# Reading a nanobody interface on a helix-turn-helix regulator

The surface covered by this nanobody has two parts: a pair of helices with an adjoining loop, and a proline-rich tail near the C-terminus. It belongs to a helix-turn-helix transcriptional regulator from Frankiaceae. All structures and binding outcomes here are computed, and none comes from an experiment.

Target sequence: MTGVTGRLLSLGDVAALLVETSPTGTISRQTADAITRRKGFPDPVTRTAAGRLWDEEQVRAWIAEHRRPPEAPPDTGPLR

Starting nanobody: QVQLQESGGGLVQPGGSLRLSCAASGSVSSILRSGWYRQAPGKQRELVAAIGKYGLTWYADSVKGRFTISRDNAKNTVYLQMNSLKPEDTAVYYCTAFVKVDPKYYWGQGTQVTVSS

The predicted pose of the binder on its target:
């Protein structure tokens, strides 16, 4: 399959990327697992004894399309 | 506790380029994501670009293809390369850093970007 562009991600790696879009700066492994099972999330490209693996570029593209960085609260910052 | 210092703003002609820098100091290992906001007079501030600790980037539609956010981890500095500048990009640009847990945003002082003939 020619869709693999390099690094393969474990669920833990996917969770680390998803944390960057979290308002609290955290995400549970359970929440990350649920996100990976949503309709439209990239299918794993392979499976090992340690679990499912995803293509990094596909996961990053999905996150860019479906998640946005949280906005800073309106009562913060130098101007209002 | 994080301190942010912007630089690189200025006056430039339409179609020109500028590179903004945001040097971070203090507890920099705690930064989960960094970003650039801008605010023009009389307008609400808007998030222009963001980059996460693990390299995920995001751009506002109005700047996609023209602006690139990047980071030099050795210097704890985030950059915003701004190409093909338009008068509509005129604003004060603010660097931000979000520190995880009990969410807290840190802000720079702002740097003026003016795009005018």
């Amino acid at each position: 399959m020619t869709g693999v562009t390099g690094r393969l991600l474990s669920l833990g790696d996917v969770a680390a990327l998803l944390v960057e879009t979290s308002p609290t700066g955290t995400i549970s492994r359970q929440t990350a697992d649920a996100i990976t099972r949503r309709k439209g999330f990239p299918d794993p490209v392979t499976r090992t004894a340690a679990g499912r693996l995803w293509d990094e570029e596909q996961v990053r593209a999905w996150i860019a399309e479906h998640r946005r960085p949280p906005e800073a609260p309106p009562d913060t910052g130098p101007l209002r | 506790q994080v301190q942010l210092q912007e630089s690189g703003g200025g006056l430039v002609q339409p179609g020109g380029s500028l590179r903004l820098s945001c040097a971070a100091s203090g507890s920099v290992s705690s930064i989960l994501r960094s970003g650039w906001y801008r605010q023009a007079p009389g307008k609400q501030r808007e998030l222009v670009a963001a980059i996460g600790k693990y390299g995920l980037t995001w751009y506002a539609d109005s700047v996609k293809g023209r602006f690139t956010i990047s980071r030099d981890n050795a210097k704890n500095t985030v950059y915003l390369q701004m190409n093909s500048l338009k008068p509509e990009d005129t604003a004060v640009y603010y660097c931000t850093a979000f520190v995880k847990v009990d969410p807290k945003y840190y802000w720079g002082q702002g740097t003026q970007v003016t795009v005018s003939s």

Numbering is sequential along each chain and follows no antibody scheme. The binder's CDR2 lies against the target's helices around Glu20, Arg60 and Ile63. CDR1 and CDR3 reach the loop from Ser22 to Gly25, while the tail, from Pro69 to Pro78, runs across the framework and neighbouring CDR residues. Each candidate is built from the template, the best design so far, and compared with it. Mutations are always in the binder.

## 1. Lys100 to Gln

Changing Lys100 to Gln in CDR3 is expected to enhance affinity. Lysine only rests against the target's Gly25, whereas glutamine keeps that contact and adds a hydrogen bond to its backbone. A neutral amide is a good partner for an exposed peptide group, which may explain the gain. Gln100 enters the template.

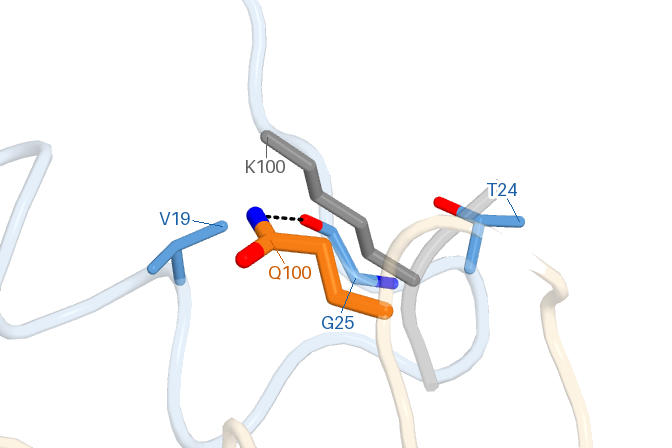
Lys100 to Gln, with the old side chain in gray, the new one in orange and the target's Val19, Thr24 and Gly25 in blue. The close-ups each come from a single predicted structure, whose polar contacts are dashed; the description keeps to bonds found in a majority of the models.

## 2. Arg33 to Tyr and Gly52 to Phe

With Arg33 to Tyr in CDR1 and Gly52 to Phe in CDR2, predicted affinity falls sharply. Arg33 normally hydrogen-bonds to the backbone of the target's Glu20 and Ser22 and leans on Pro70, while Gly52 just grazes Glu20. The candidate cannot be placed reliably on the target. Lost bonds or crowding by the rings could be responsible, and neither mutation is kept.

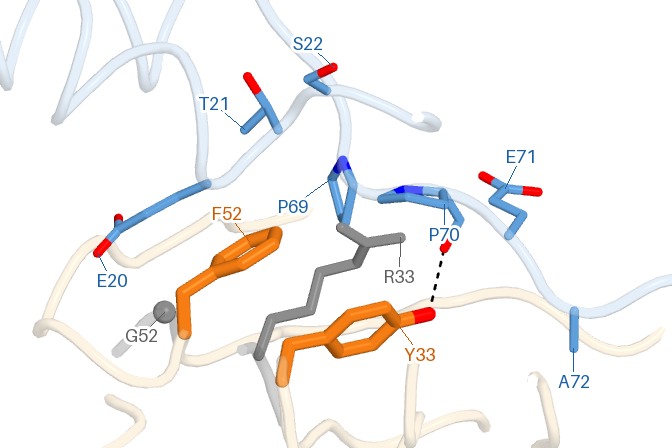
Arg33 to Tyr and Gly52 to Phe, near the target's Glu20, Ser22, Pro69 and Pro70.

## 3. Arg33 to Lys

The conservative mutation Arg33 to Lys is predicted to bind worse, and its binding mode is uncertain. Since the positive charge survives, charge alone seems insufficient. Arginine's flat guanidinium group can bridge the backbone of the target's Glu20 and Ser22 in a way that a single amino group probably cannot. Arg33 stays.

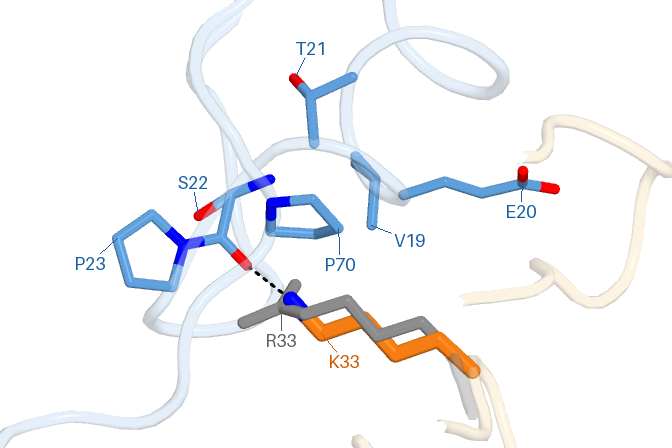
Arg33 to Lys, beside the target's Glu20, Ser22 and Pro70.

## 4. Trp58 to Asp and Tyr105 to Ser

The candidate combining Trp58 to Asp in CDR2 with Tyr105 to Ser in CDR3 underperforms badly in silico. In the template, Trp58 covers the target's Arg68 and Pro69, and Tyr105 covers Ala72 and Pro73. No dependable complex emerges without them. Aromatic faces pair well with proline rings, and small polar side chains presumably leave the tail unsupported. Both mutations are dropped, their separate effects unknown.

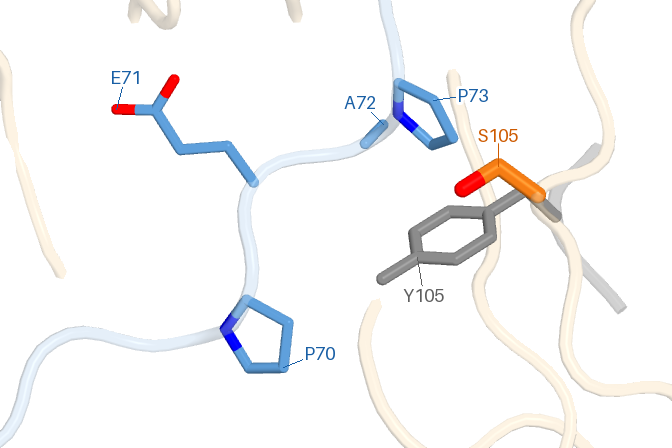
Tyr105 to Ser, beside the target's tail from Pro70 to Pro73.

## 5. Gly52 to Met

Gly52 to Met leaves predicted affinity about the same. Where glycine hardly reaches the target's Glu20, methionine contacts both Glu20 and Pro69. However, the binder's Leu56 loses its contact and backbone hydrogen bond with Glu20 while gaining Ala64, and Leu32 leaves Gly25. Gains and losses may cancel. The template keeps Gly52.

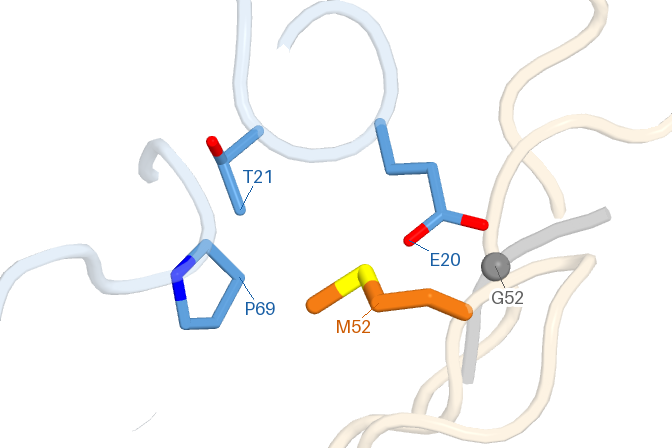
Gly52 to Met, among the target's Glu20, Thr21 and Pro69.

## 6. Tyr54 to Arg

Predicted affinity rises when Tyr54 in CDR2 becomes Arg. Both residues lie against the target's Ala16 and Glu20 and use their backbone to hydrogen-bond with Glu20 and Arg60. Arginine also reaches Leu17, although the binder's Leu56 loses its backbone bond to Glu20. The wider contact may help, as may a positive charge near glutamate, though no salt bridge is modelled. Arg54 joins Gln100 in the template.

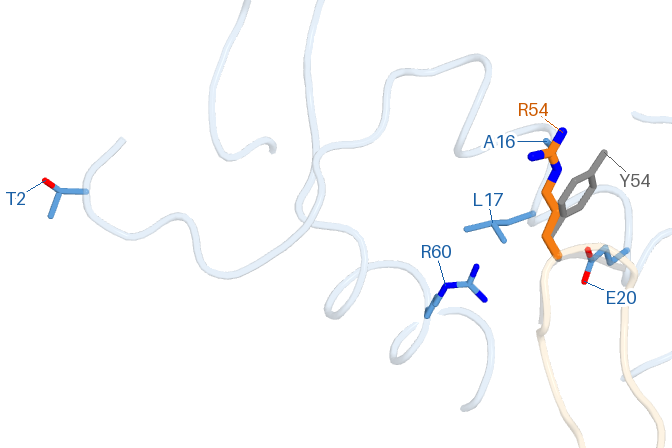
Tyr54 to Arg, with the target's Ala16, Leu17, Glu20 and Arg60.

## 7. Phe98 to Tyr

Mutating Phe98 to Tyr in CDR3 is expected to reduce affinity. Phenylalanine sits against the target's Thr24 and Gly25, and tyrosine trades this for a hydrogen bond to the backbone of Pro23. The binder's Trp58 also gains contacts with Glu20, Thr21 and the Arg67 backbone. These additions apparently do not repay the lost fit of the ring, so Phe98 remains.

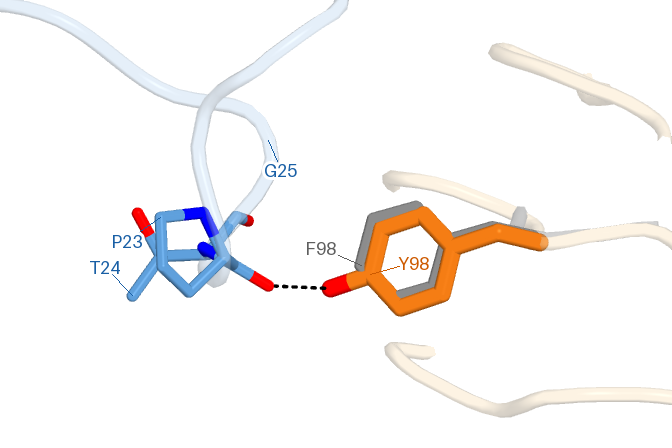
Phe98 to Tyr, at the target's Pro23, Thr24 and Gly25.

## 8. Phe98 to Ile

Phe98 to Ile is predicted to bind much worse. Isoleucine makes no lasting contact with the target, leaving Thr24 and Gly25 without the ring. Elsewhere the binder's Leu32 loses Gly25, Ala50 loses Pro69, and Arg33 loses its bond to Ser22. Hydrophobicity seems inadequate without phenylalanine's reach and flat shape, and the mutation is discarded.

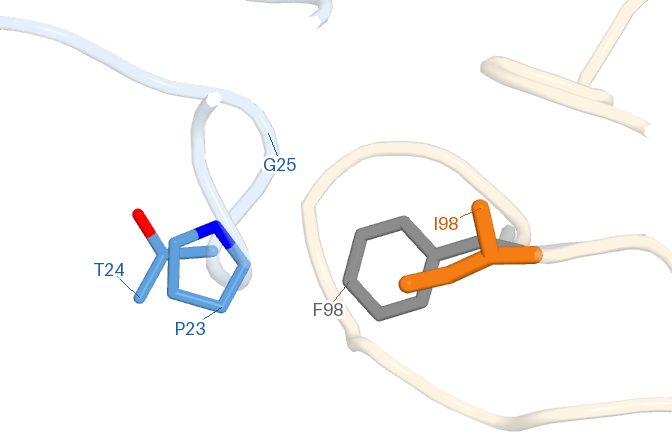
Phe98 to Ile, next to the target's loop from Pro23 to Gly25.

## 9. Tyr105 to Ile

Tyr105 to Ile brings a steep fall in predicted affinity. Tyrosine spans the target's Ala72 and Pro73, but isoleucine holds only Ala72, and the binder's Ala50 slips off Pro69. As with serine in candidate 4, losing a broad ring probably loosens the tail. Tyr105 is retained.

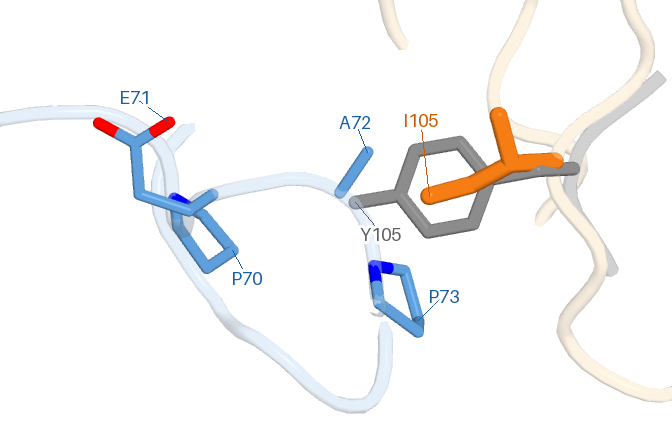
Tyr105 to Ile, facing the target's Ala72 and Pro73.

## 10. Leu56 to Met and Tyr105 to Ile

Pairing Leu56 to Met in CDR2 with Tyr105 to Ile is expected to reduce affinity greatly. Leu56 contacts the target's Leu17, Glu20, Arg60 and Ile63, and methionine exchanges Leu17 for Ala64. Ile105 only skims Ala72 and Pro73. The binder's Ala50 again loses Pro69, while Trp58 gains a bond to the Arg67 backbone. Ile105 was very costly alone, so it could account for this result. The template is unchanged.

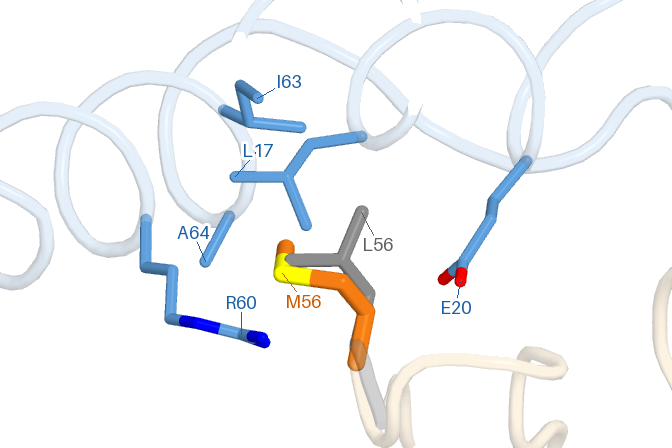
Leu56 to Met, among the target's Leu17, Glu20, Arg60, Ile63 and Ala64.

## 11. Leu32 to Ile and Gly55 to Tyr

Together, Leu32 to Ile in CDR1 and Gly55 to Tyr in CDR2 underperform in silico. Leucine touches the target's Val19, Glu20 and Gly25, whereas isoleucine keeps only Gly25, which the binder's Phe98 now loses. Tyr55, like glycine, makes only marginal contact with Glu20 and Arg60. Isoleucine's different branching is a plausible cause, but replacing a flexible glycine could also strain CDR2. Neither is adopted.

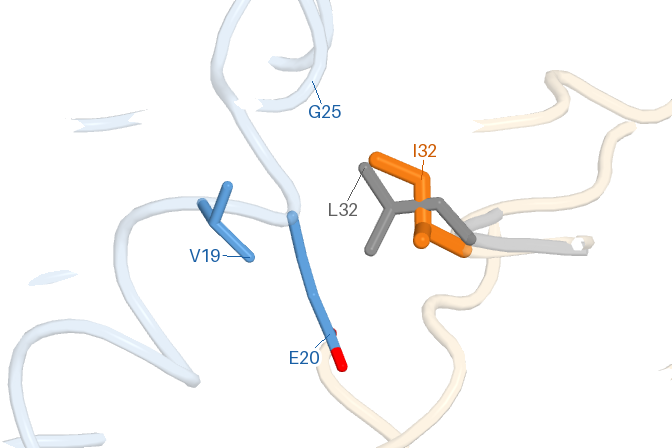
Leu32 to Ile, with the target's Val19, Glu20 and Gly25.

## 12. Leu56 to Tyr and Pro103 to Leu

A candidate carrying Leu56 to Tyr and, in CDR3, Pro103 to Leu is predicted to bind far worse. Leu56 nestles between the target's helices, while Pro103 only brushes Thr24. The new complex is too uncertain for its contacts to be read. Tyrosine may be too bulky, or proline may help shape CDR3. Both mutations are set aside.

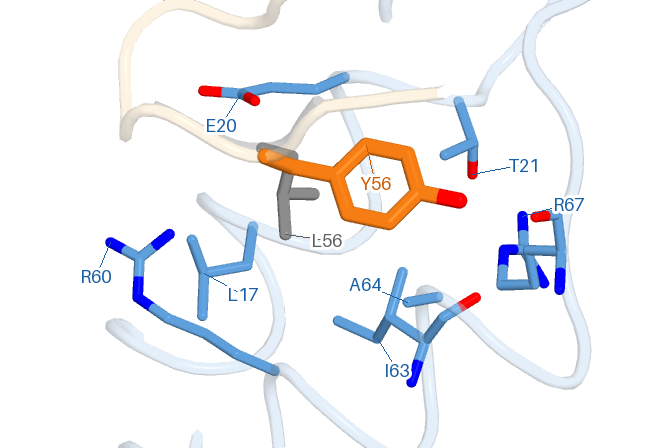
Leu56 to Tyr, laid onto the template's pose near the target's Leu17, Glu20, Arg60 and Ile63.

## 13. Leu56 to Val and Pro103 to Trp

For Leu56 to Val with Pro103 to Trp, predicted affinity drops heavily, and again no trustworthy placement is found. Valine may be too short to span the target's Leu17, Glu20, Arg60 and Ile63, and tryptophan adds considerable bulk near Thr24. The effects cannot be separated, and the template stands.

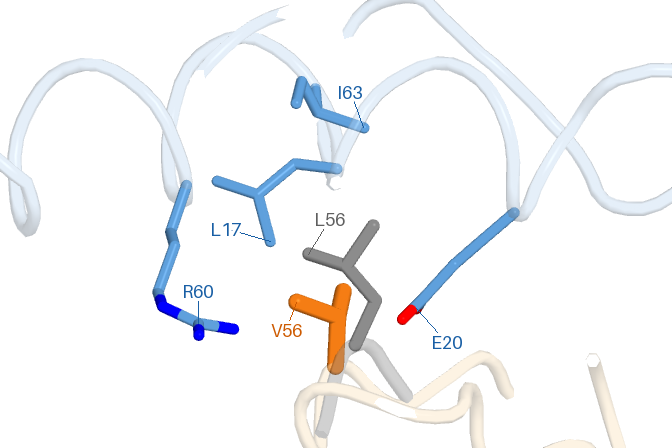
Leu56 to Val, superimposed on the template's pose with the target's Leu17, Glu20, Arg60 and Ile63.

## 14. Leu56 to Met

On its own, Leu56 to Met underperforms in silico. Methionine keeps leucine's contacts with the target's Leu17, Glu20, Arg60 and Ile63 and adds Ala64, so the contacts do not explain the loss. Fixing a more flexible side chain in place may carry a cost. Leu56 stays.

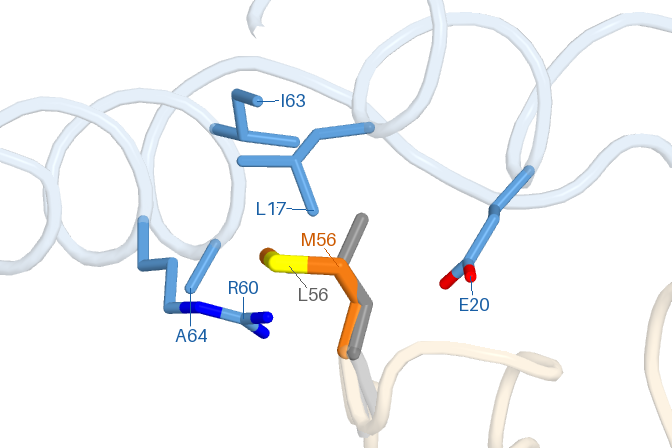
Leu56 to Met alone, with the target's Leu17, Glu20, Arg60, Ile63 and Ala64.

## 15. Gly52 to Met and Pro103 to Lys

The combination of Gly52 to Met and Pro103 to Lys outperforms the template in silico. Met52 fills space against the target's Glu20, Thr21 and Pro69, where glycine offered almost nothing. Lys103 stays peripheral, brushing Thr26 as well as Thr24. The binder's Lys53 loses a backbone bond to Glu20, and Leu56 loses Leu17 and Glu20.

Met52 alone was neutral before Arg54 arrived, and Lys103 has not been tried alone, so neither can take the credit. Both enter the template.

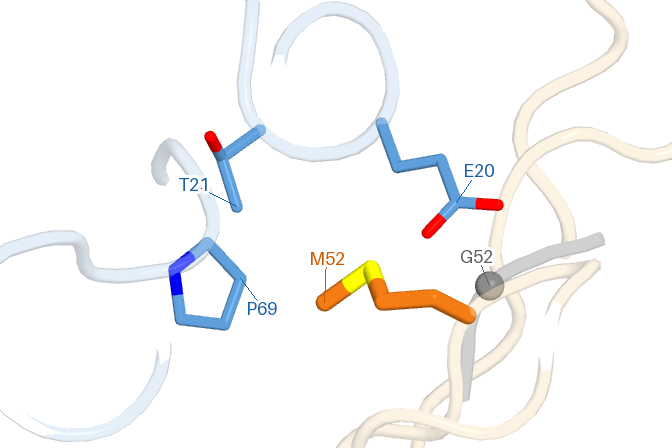
Gly52 to Met, alongside the target's Glu20, Thr21 and Pro69.

## 16. Leu32 to Phe

Leu32 to Phe is expected to reduce affinity substantially. Phenylalanine keeps the target's Val19 and Glu20 and adds Gly25, but the binder's Phe98 loses Gly25. Far away, the binder's Gln39 gains contact with the target's Arg80. The larger ring may disturb the seating of Phe98, although these small shifts hardly explain so large a loss. Leu32 is kept.

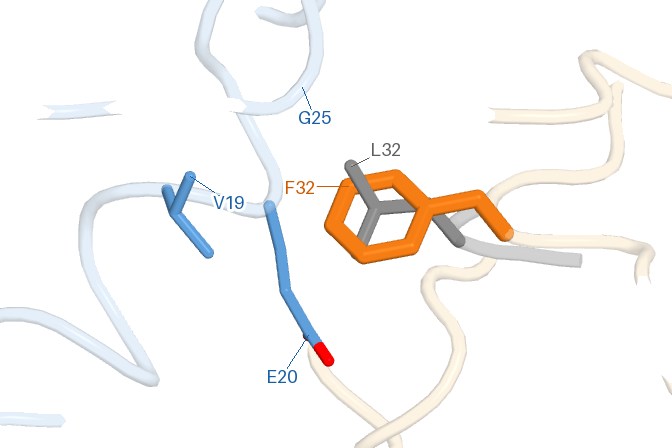
Leu32 to Phe, against the target's Val19, Glu20 and Gly25.

## 17. Arg33 to Leu and Phe98 to Met

With Arg33 to Leu and Phe98 to Met, the design is predicted to bind worse. Leu33 still touches the target's Pro70 but cannot hydrogen-bond to Glu20 and Ser22. Met98 leaves Thr24 and Gly25 and only grazes Pro70.

The binder's Leu32 also loses Val19 and Glu20, and Tyr37 loses a bond to Glu71. Leu47 and Tyr105 gain contact with Glu71, and Lys53 regains its backbone bond to Glu20. The grip on the target's loop appears weakened, possibly by both mutations, and neither is carried forward.

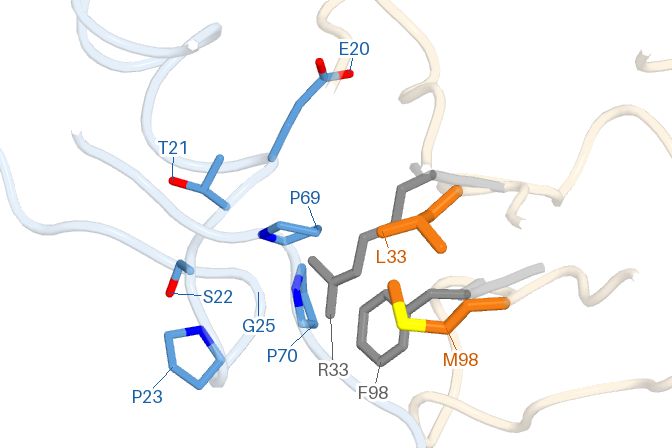
Arg33 to Leu and Phe98 to Met, near the target's Glu20, Ser22, Gly25 and Pro70.

## The resulting design

Candidate 15 is the best overall, carrying Gly52 to Met, Tyr54 to Arg, Lys100 to Gln and Pro103 to Lys. It is predicted to bind far better than the starting nanobody, with a confidently modelled interface.

Final sequence: QVQLQESGGGLVQPGGSLRLSCAASGSVSSILRSGWYRQAPGKQRELVAAIMKRGLTWYADSVKGRFTISRDNAKNTVYLQMNSLKPEDTAVYYCTAFVQVDKKYYWGQGTQVTVSS

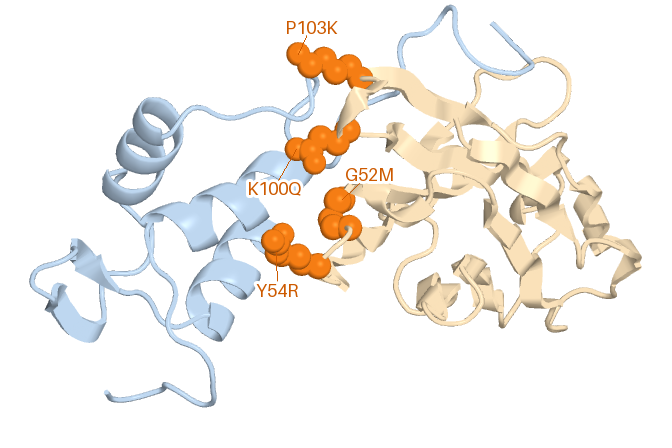
The whole final complex, with the target in pale blue, the binder in pale orange and the side chains that differ from the start as orange spheres.

## What this target wants from a binder

At the target's loop and the helix end before it, the predictions favor well-placed backbone hydrogen bonds: binder Arg33 to Glu20 and Ser22, and binder Gln100 to Gly25. They also favor the flat, nonpolar ring of Phe98 against Thr24 and Gly25.

Against the helices, they favor the binder's leucines at 32 and 56 and a long, basic side chain at 54. Met52 and Lys103 are supported only as a pair.

Along the tail, they favor aromatic side chains, most clearly binder Tyr105 on Ala72 and Pro73, and probably Trp58 on Pro69. The binder's framework adds hydrogen bonds from Tyr37 and Arg45 and nonpolar contacts from Leu47, Tyr94 and Trp107, though these were never varied.

The predictions argue against replacing Arg33, even with lysine, altering the rings at 98 and 105, or reshaping the two leucines. On this surface, an added contact does not by itself improve predicted affinity, especially when it displaces one that already fits.